Editing a minibinder against a RelB/DinJ antitoxin

A methionine on one of the target's helices reaches into a cluster of nonpolar binder side chains. The target is a RelB/DinJ family antitoxin from a type II toxin-antitoxin system of Enterobacteriaceae, and the binder has 71 residues. All structures and binding outcomes here are computed, and none comes from an assay.

Target sequence: MALSQISVRIDDELKQRTDETMKLLGTNPTQAITLLYQYIAENGKLPFTVSSRLFSSEEYTRRLITTARSVFEYWRLLTETSSTPRAKNGMAYSMTMAGHISKLHNDLIYDCGTLSGEEVASLMDVMEAILSTPPSFYNGEAGGQELQDKLHAADQTILAIQKNHGLEAQRREDFDFLK

Starting binder: SFEDRFSPPQNRYVKDLKKLLKAEFGDMKGEEREEALREFAEVAEEGLKEEGIPFDSLEEVYEFFVYLVDS

That methionine, Met95, meets binder Leu17 from the first helix and Phe40, Ala44 and Leu48 from the second. The binder's first helix also spans target His105, Leu131 and Pro134. Each mutant is made from, and compared with, the best binder so far, called the reference.

1. What verdict would you give glutamate 24 to aspartate with glutamate 39 to arginine? Unfavourable; predicted binding goes down. The original glutamates lie against target Pro134 and Met91, respectively. One edit shortens an acid and the other reverses a charge, but the mutant cannot be placed reliably, so its contacts cannot tell us which matters.

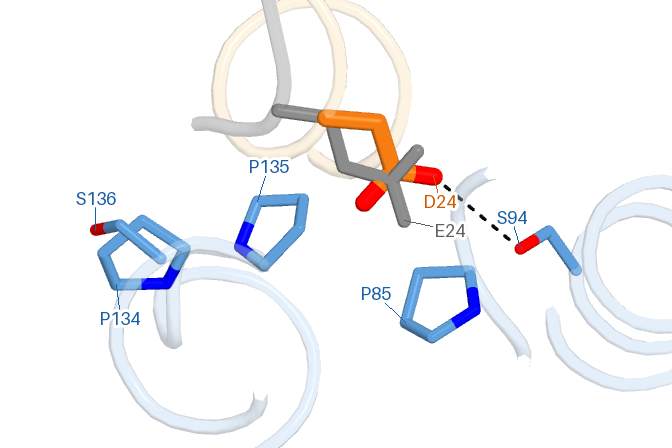
Glutamate 24 to aspartate, with the old side chain gray, the new one orange, and target residues including Pro134, Pro135 and Ser136 blue. Throughout, dashed lines are the polar contacts of just the one model drawn; the text goes by what most predictions agree on, which may be fewer bonds.

2. Is aspartate 16 to glycine with alanine 23 to methionine a help, a hindrance, or neither? A large hindrance to predicted binding, leaving the pose uncertain. Glycine removes the side chain that hydrogen bonds to target His105 and may loosen the helix, while methionine adds bulk where alanine meets target Ser132 and Pro134. Either could contribute.

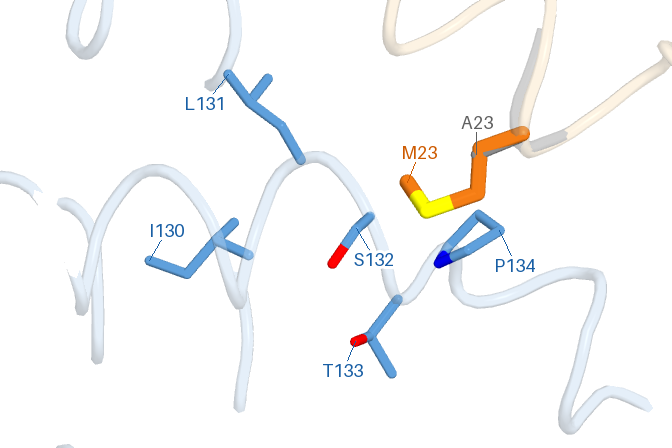
Alanine 23 to methionine, overlaid on the earlier pose, near target Ser132 and Pro134.

3. If we change leucine 20 to phenylalanine, does the binder hold on any differently? Yes, it is predicted to lose hold. Leucine fits against target Ser94 and Leu131. The mutant has no dependable pose, but a rigid ring plausibly fits this space less well.

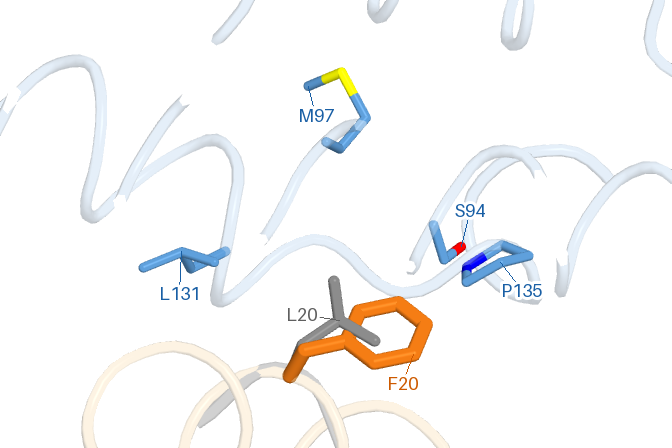
Leucine 20 to phenylalanine among target Ser94, Met97, Leu131 and Pro135.

4. How would you judge glycine 47 to proline with glutamate 51 to glutamine? Favourable; predicted binding goes up, and both edits are kept. On the second helix, proline rests against target Met95, which glycine only grazes, while glutamine stays marginal near target Gly99 and Ser102. Binder Tyr13 gains a hydrogen bond to the Met95 backbone, and binder Leu20 and Glu24 reach target Pro135. Added nonpolar surface may help, though neither edit is tested alone.

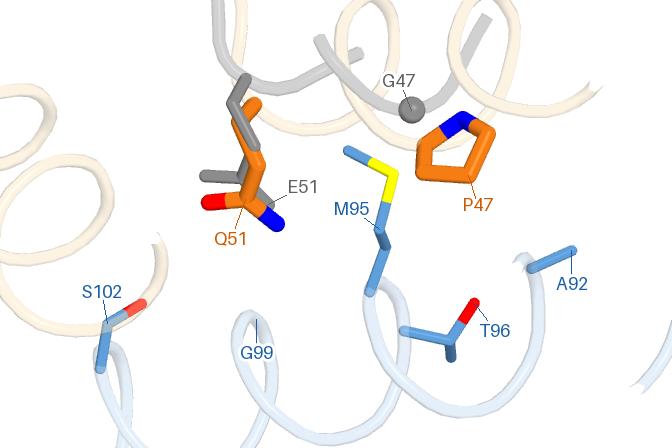
Glycine 47 to proline and glutamate 51 to glutamine beside target Met95, Gly99 and Ser102.

5. Does tyrosine 13 to tryptophan with glutamate 24 to methionine help, hinder, or do neither? It hinders predicted binding. Tryptophan trades the hydrogen bond to target Met95 for a backbone hydrogen bond with Ser102. Methionine touches target Ser94 but cannot reproduce glutamate's salt bridge to Arg86 or hydrogen bonds to Ser136. Binder Leu20 and Phe65 also lose packing, so the cost may be shared.

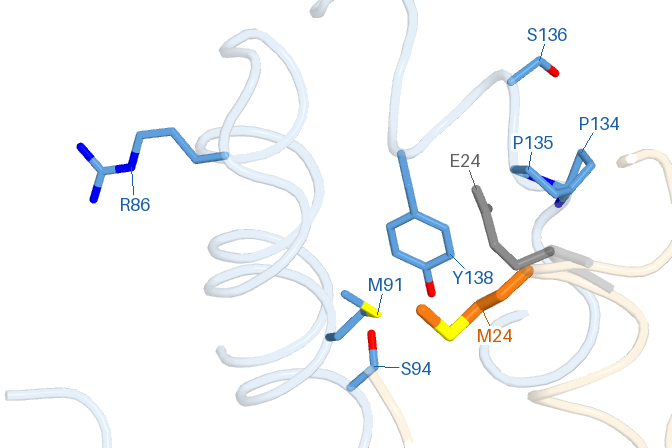
Glutamate 24 to methionine near target Arg86, Ser94 and Ser136.

6. If we change glutamate 24 to arginine and glutamate 39 to arginine, does the grip differ? Yes, the modelled grip is far weaker. Arg24 hydrogen bonds to target Ser94 and Tyr138 in place of the links to Arg86 and Ser136, while position 39 stays peripheral. Binder Tyr13 loses its hydrogen bond, and Leu20 and Ala23 lose packing. Positive charge near target Arg86 may unsettle the fit.

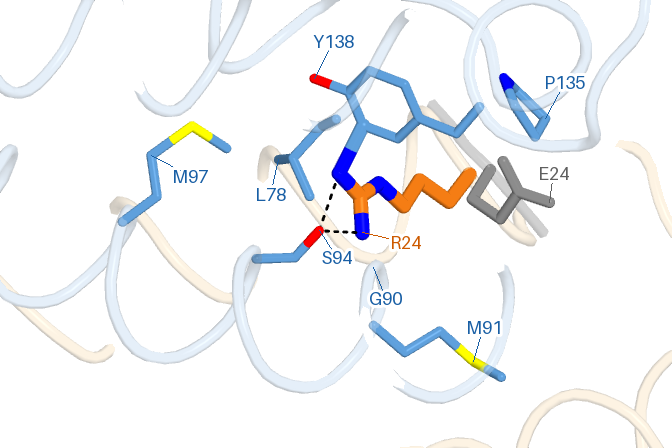
Glutamate 24 to arginine near target Ser94, Pro135 and Tyr138.

7. What is your verdict on aspartate 16 to glutamate with glutamate 24 to isoleucine? Very unfavourable; computed binding falls sharply, and no trustworthy pose emerges. The longer acid may misalign the hydrogen bond to target His105, and isoleucine's side chain offers nothing polar to target Arg86 or Ser136.

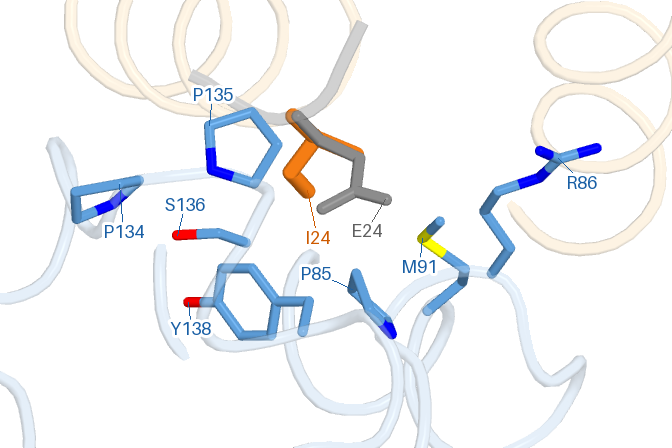
Glutamate 24 to isoleucine near target Arg86, Pro135 and Ser136.

8. Would you call lysine 19 to tyrosine with leucine 20 to tyrosine a help, a hindrance, or neither? A severe predicted hindrance. The first edit removes the charge that pairs with target Glu128, and the second again puts a ring where leucine meets target Ser94. Both are plausible causes, though the mutant's placement is unresolved.

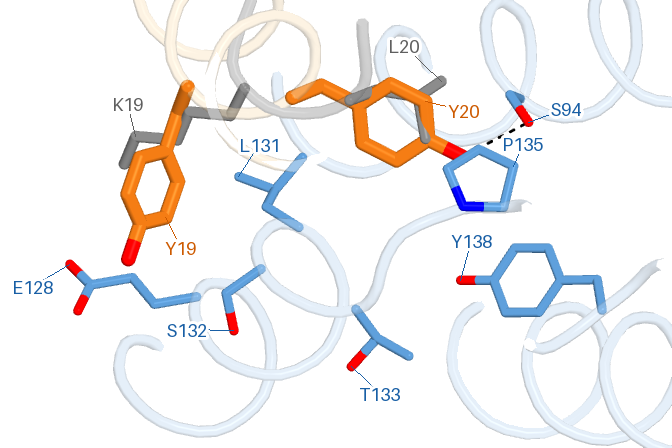
Lysine 19 to tyrosine and leucine 20 to tyrosine near target Ser94, Glu128 and Leu131.

9. With alanine 23 to leucine and leucine 48 to glycine, does the binder hold differently? Yes, it is expected to hold far less well, and its pose is doubtful. Position 23 grows beside target Ser132 and Pro134, while position 48 loses the side chain touching target Met95. Glycine could both uncover that methionine and destabilize the second helix.

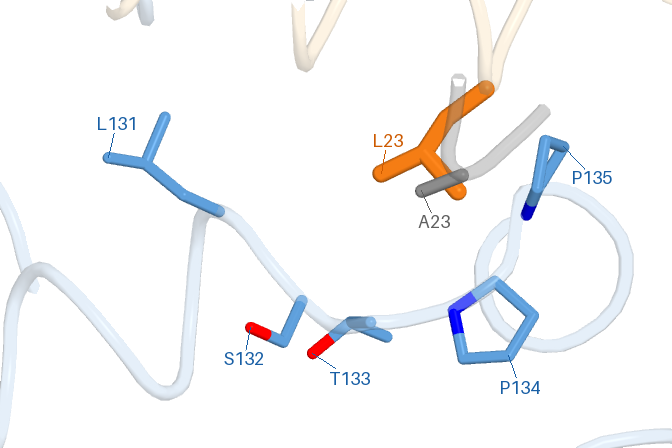
Alanine 23 to leucine beside target Ser132, Thr133 and Pro134.

10. How would you rate leucine 17 to lysine with phenylalanine 25 to tryptophan? Strongly unfavourable; predicted binding drops steeply. Lysine brings charge to a nonpolar contact with target Met95, and tryptophan enlarges a residue that only brushes target Arg86. Burying charge is usually costly, but without a credible pose that explanation is tentative.

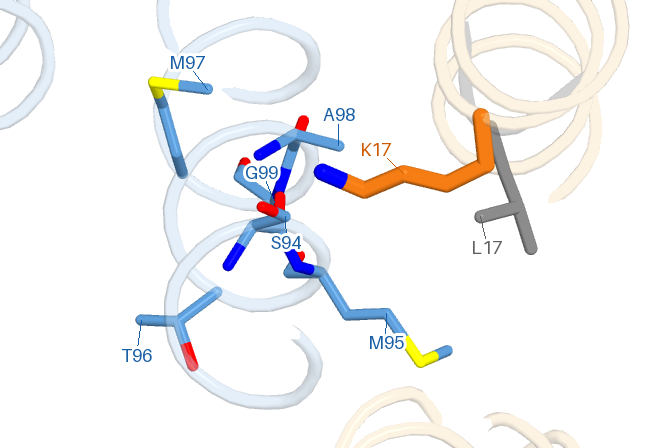
Leucine 17 to lysine, overlaid on the earlier pose, near target Met95 and Ala98.

11. Is arginine 12 to leucine with leucine 20 to valine a help, a hindrance, or neither? A hindrance, as modelled. Leu12 keeps arginine's contacts with target His105 and Asn106 but loses Ser102. Valine scarcely reaches target Ser94 and Pro135, against which Leu20 sits. Both replacements may be too short.

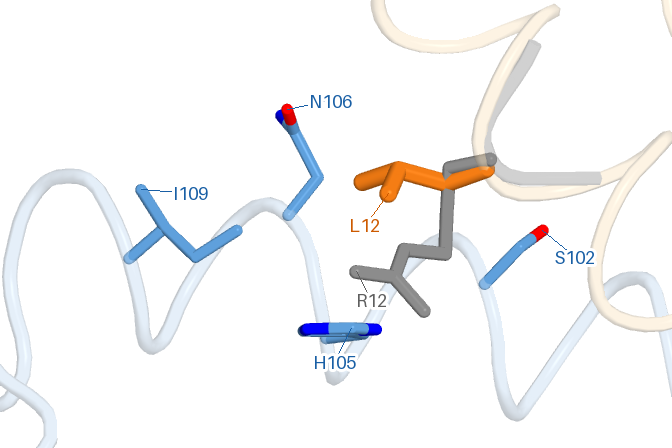
Arginine 12 to leucine near target Ser102, His105 and Asn106.

12. If we change arginine 12 to glutamine, does the hold change? Yes, the binder is predicted to hold on better, and this becomes the reference. Glutamine preserves the contacts with target Ser102, His105 and Asn106 and adds a hydrogen bond to His105. This lone edit earns the credit, probably because its neutral amide is well placed to pair with the histidine.

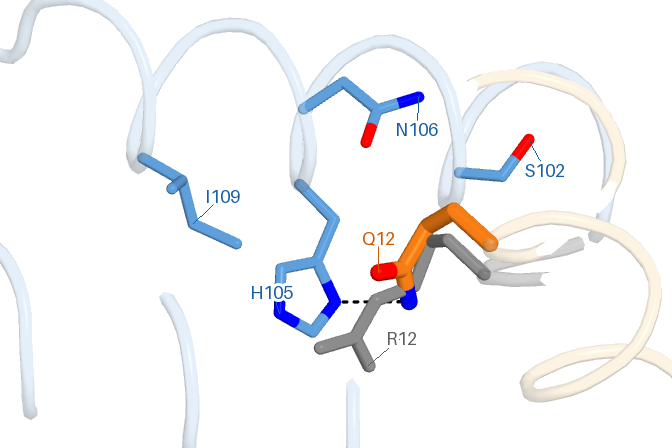
Arginine 12 to glutamine near target Ser102, His105 and Asn106.

13. What verdict would you give glutamine 12 to phenylalanine with leucine 48 to serine? Very unfavourable; predicted binding goes far down, with no reliable pose. Phenylalanine cannot supply the hydrogen bond to target His105, and small, polar serine is probably a poor substitute for leucine against target Met95.

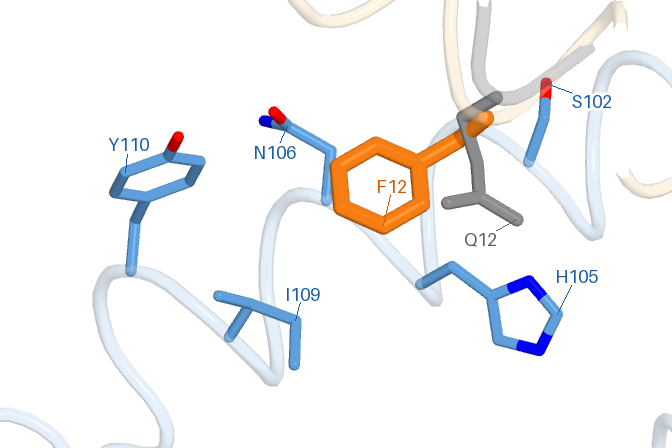
Glutamine 12 to phenylalanine near target His105, Asn106 and Ile109.

14. Does proline 9 to glutamate with leucine 17 to isoleucine help, hinder, or do neither? It helps predicted binding, and both edits carry forward. Position 9 still skims target Asn106, position 17 still meets target Met95, and binder Leu20 regains target Leu131. These similar contacts explain little; a subtle adjustment of the first helix is possible.

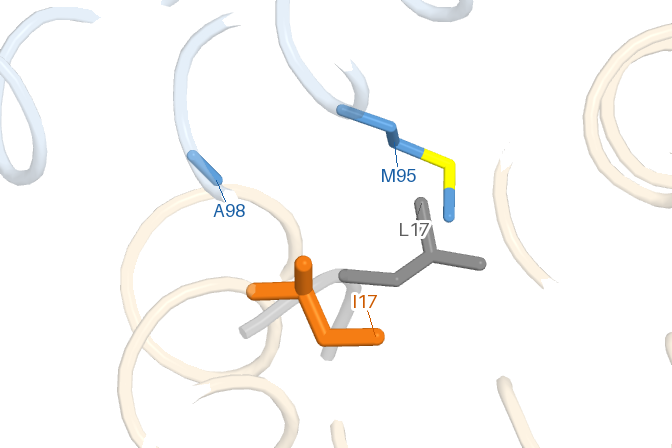
Leucine 17 to isoleucine beside target Met95 and Ala98.

15. With aspartate 16 to asparagine and methionine 28 to leucine, is the grip any different? Yes, the computed grip weakens. Asparagine keeps target Leu131 but loses Ser102, and binder Leu20 slips from target Pro135. Loop position 28 hardly meets the target either way. The acid's charge may matter, though this pair does not isolate it.

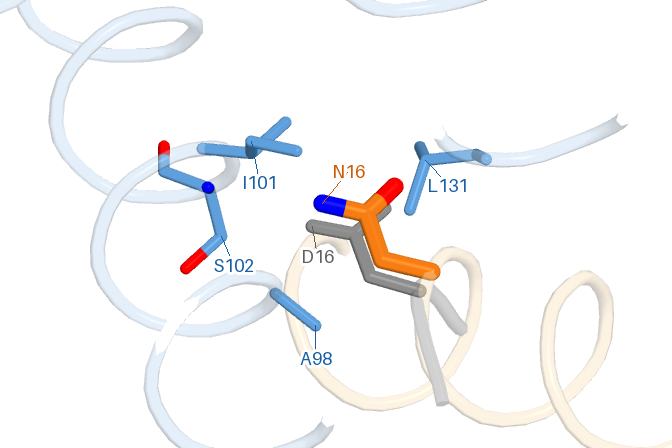
Aspartate 16 to asparagine near target Ser102 and Leu131.

16. How would you judge glutamate 42 to aspartate? Neutral; predicted binding is about flat, and the reference stands. This second-helix glutamate only brushes target Lys88, and aspartate makes no lasting contact, so there is apparently little to lose.

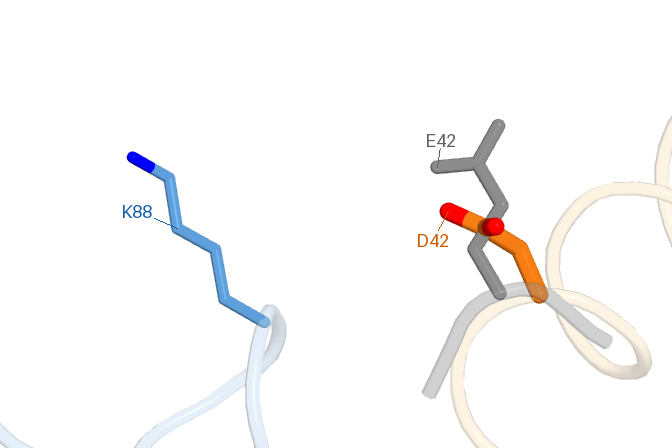
Glutamate 42 to aspartate near target Lys88.

17. Is alanine 23 to leucine with phenylalanine 40 to histidine a help, a hindrance, or neither? Neither, really, in the prediction, so the edits are not kept. Leucine retains target Ser132 and Pro134. Histidine keeps target Met91 while trading Met95 for Lys88, and binder Glu9 gains a backbone hydrogen bond with target Asn106. Tolerance of Leu23 here suggests that losing Leu48 is the larger problem in mutant 9.

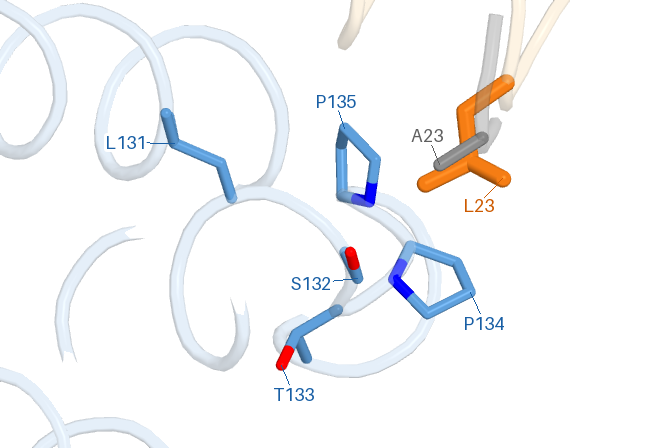
Alanine 23 to leucine near target Leu131, Ser132 and Pro134.

18. If we change phenylalanine 40 to valine and proline 47 to isoleucine, does the binder hold differently? Yes, it is predicted to hold better, and both edits stay. Valine keeps target Met91 and trades Met95 for Lys88, while isoleucine keeps Met95 and adds Ala92. Binder Leu20 exchanges target Pro135 for Met91, and binder Phe25 and Glu39 meet target Ala87 and Lys88, respectively. Redistributing bulk and removing a helical proline may together seat the helices better.

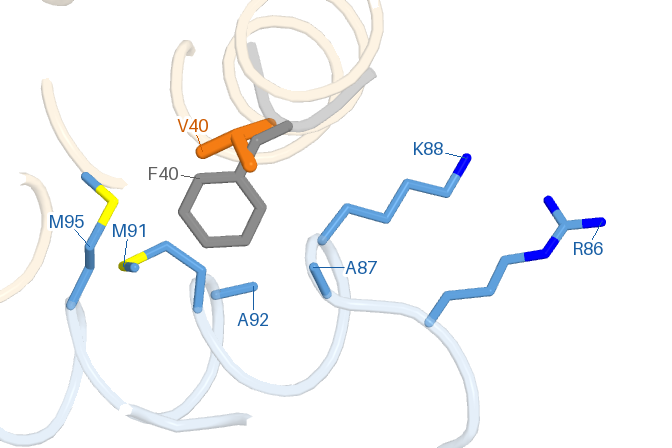
Phenylalanine 40 to valine near target Lys88, Met91 and Met95.

Mutant 18 is the best design overall, with a confidently modelled interface and far better predicted binding than the start. It carries the new residues Glu9, Gln12, Ile17, Val40, Ile47 and Gln51.

Final binder: SFEDRFSPEQNQYVKDIKKLLKAEFGDMKGEEREEALREVAEVAEEILKEQGIPFDSLEEVYEFFVYLVDS

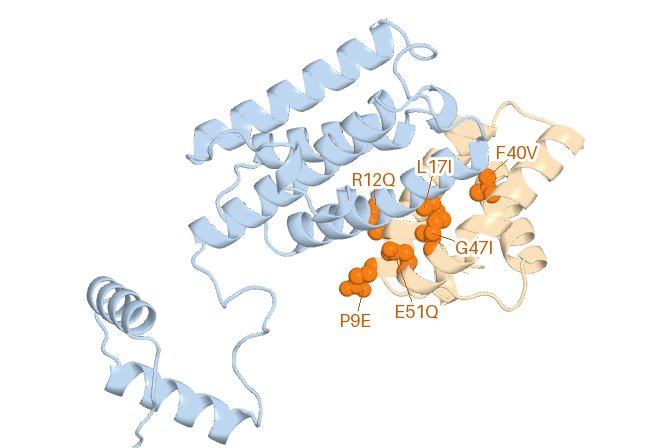
The final complex, with the target pale blue, the binder pale orange, and side chains that differ from the start as orange spheres.

Against this target, the predictions favour a nonpolar centre with polar edges. Binder Ile17, Ala44, Ile47, Leu48 and Phe65 surround target Met95, while binder Leu20, Leu21, Phe25 and Val40 cover target Met91. Position 20 appears to need leucine's size and shape, whereas position 40 does not need a ring.

At the edges, they favour glutamine at 12 to hydrogen bond with target His105, tyrosine at 13 and aspartate at 16 for the backbones of target Met95 and Ser102, lysine at 19 for target Glu128, and glutamate at 24 for target Ser136. Positions 23 and 42 show some tolerance.

The predictions argue most directly against an aromatic ring at 20. On the less certain evidence of paired edits, they also discourage nonpolar residues at 12, charge at 17, small residues at 48, and replacing Asp16 or Glu24, even with another acid.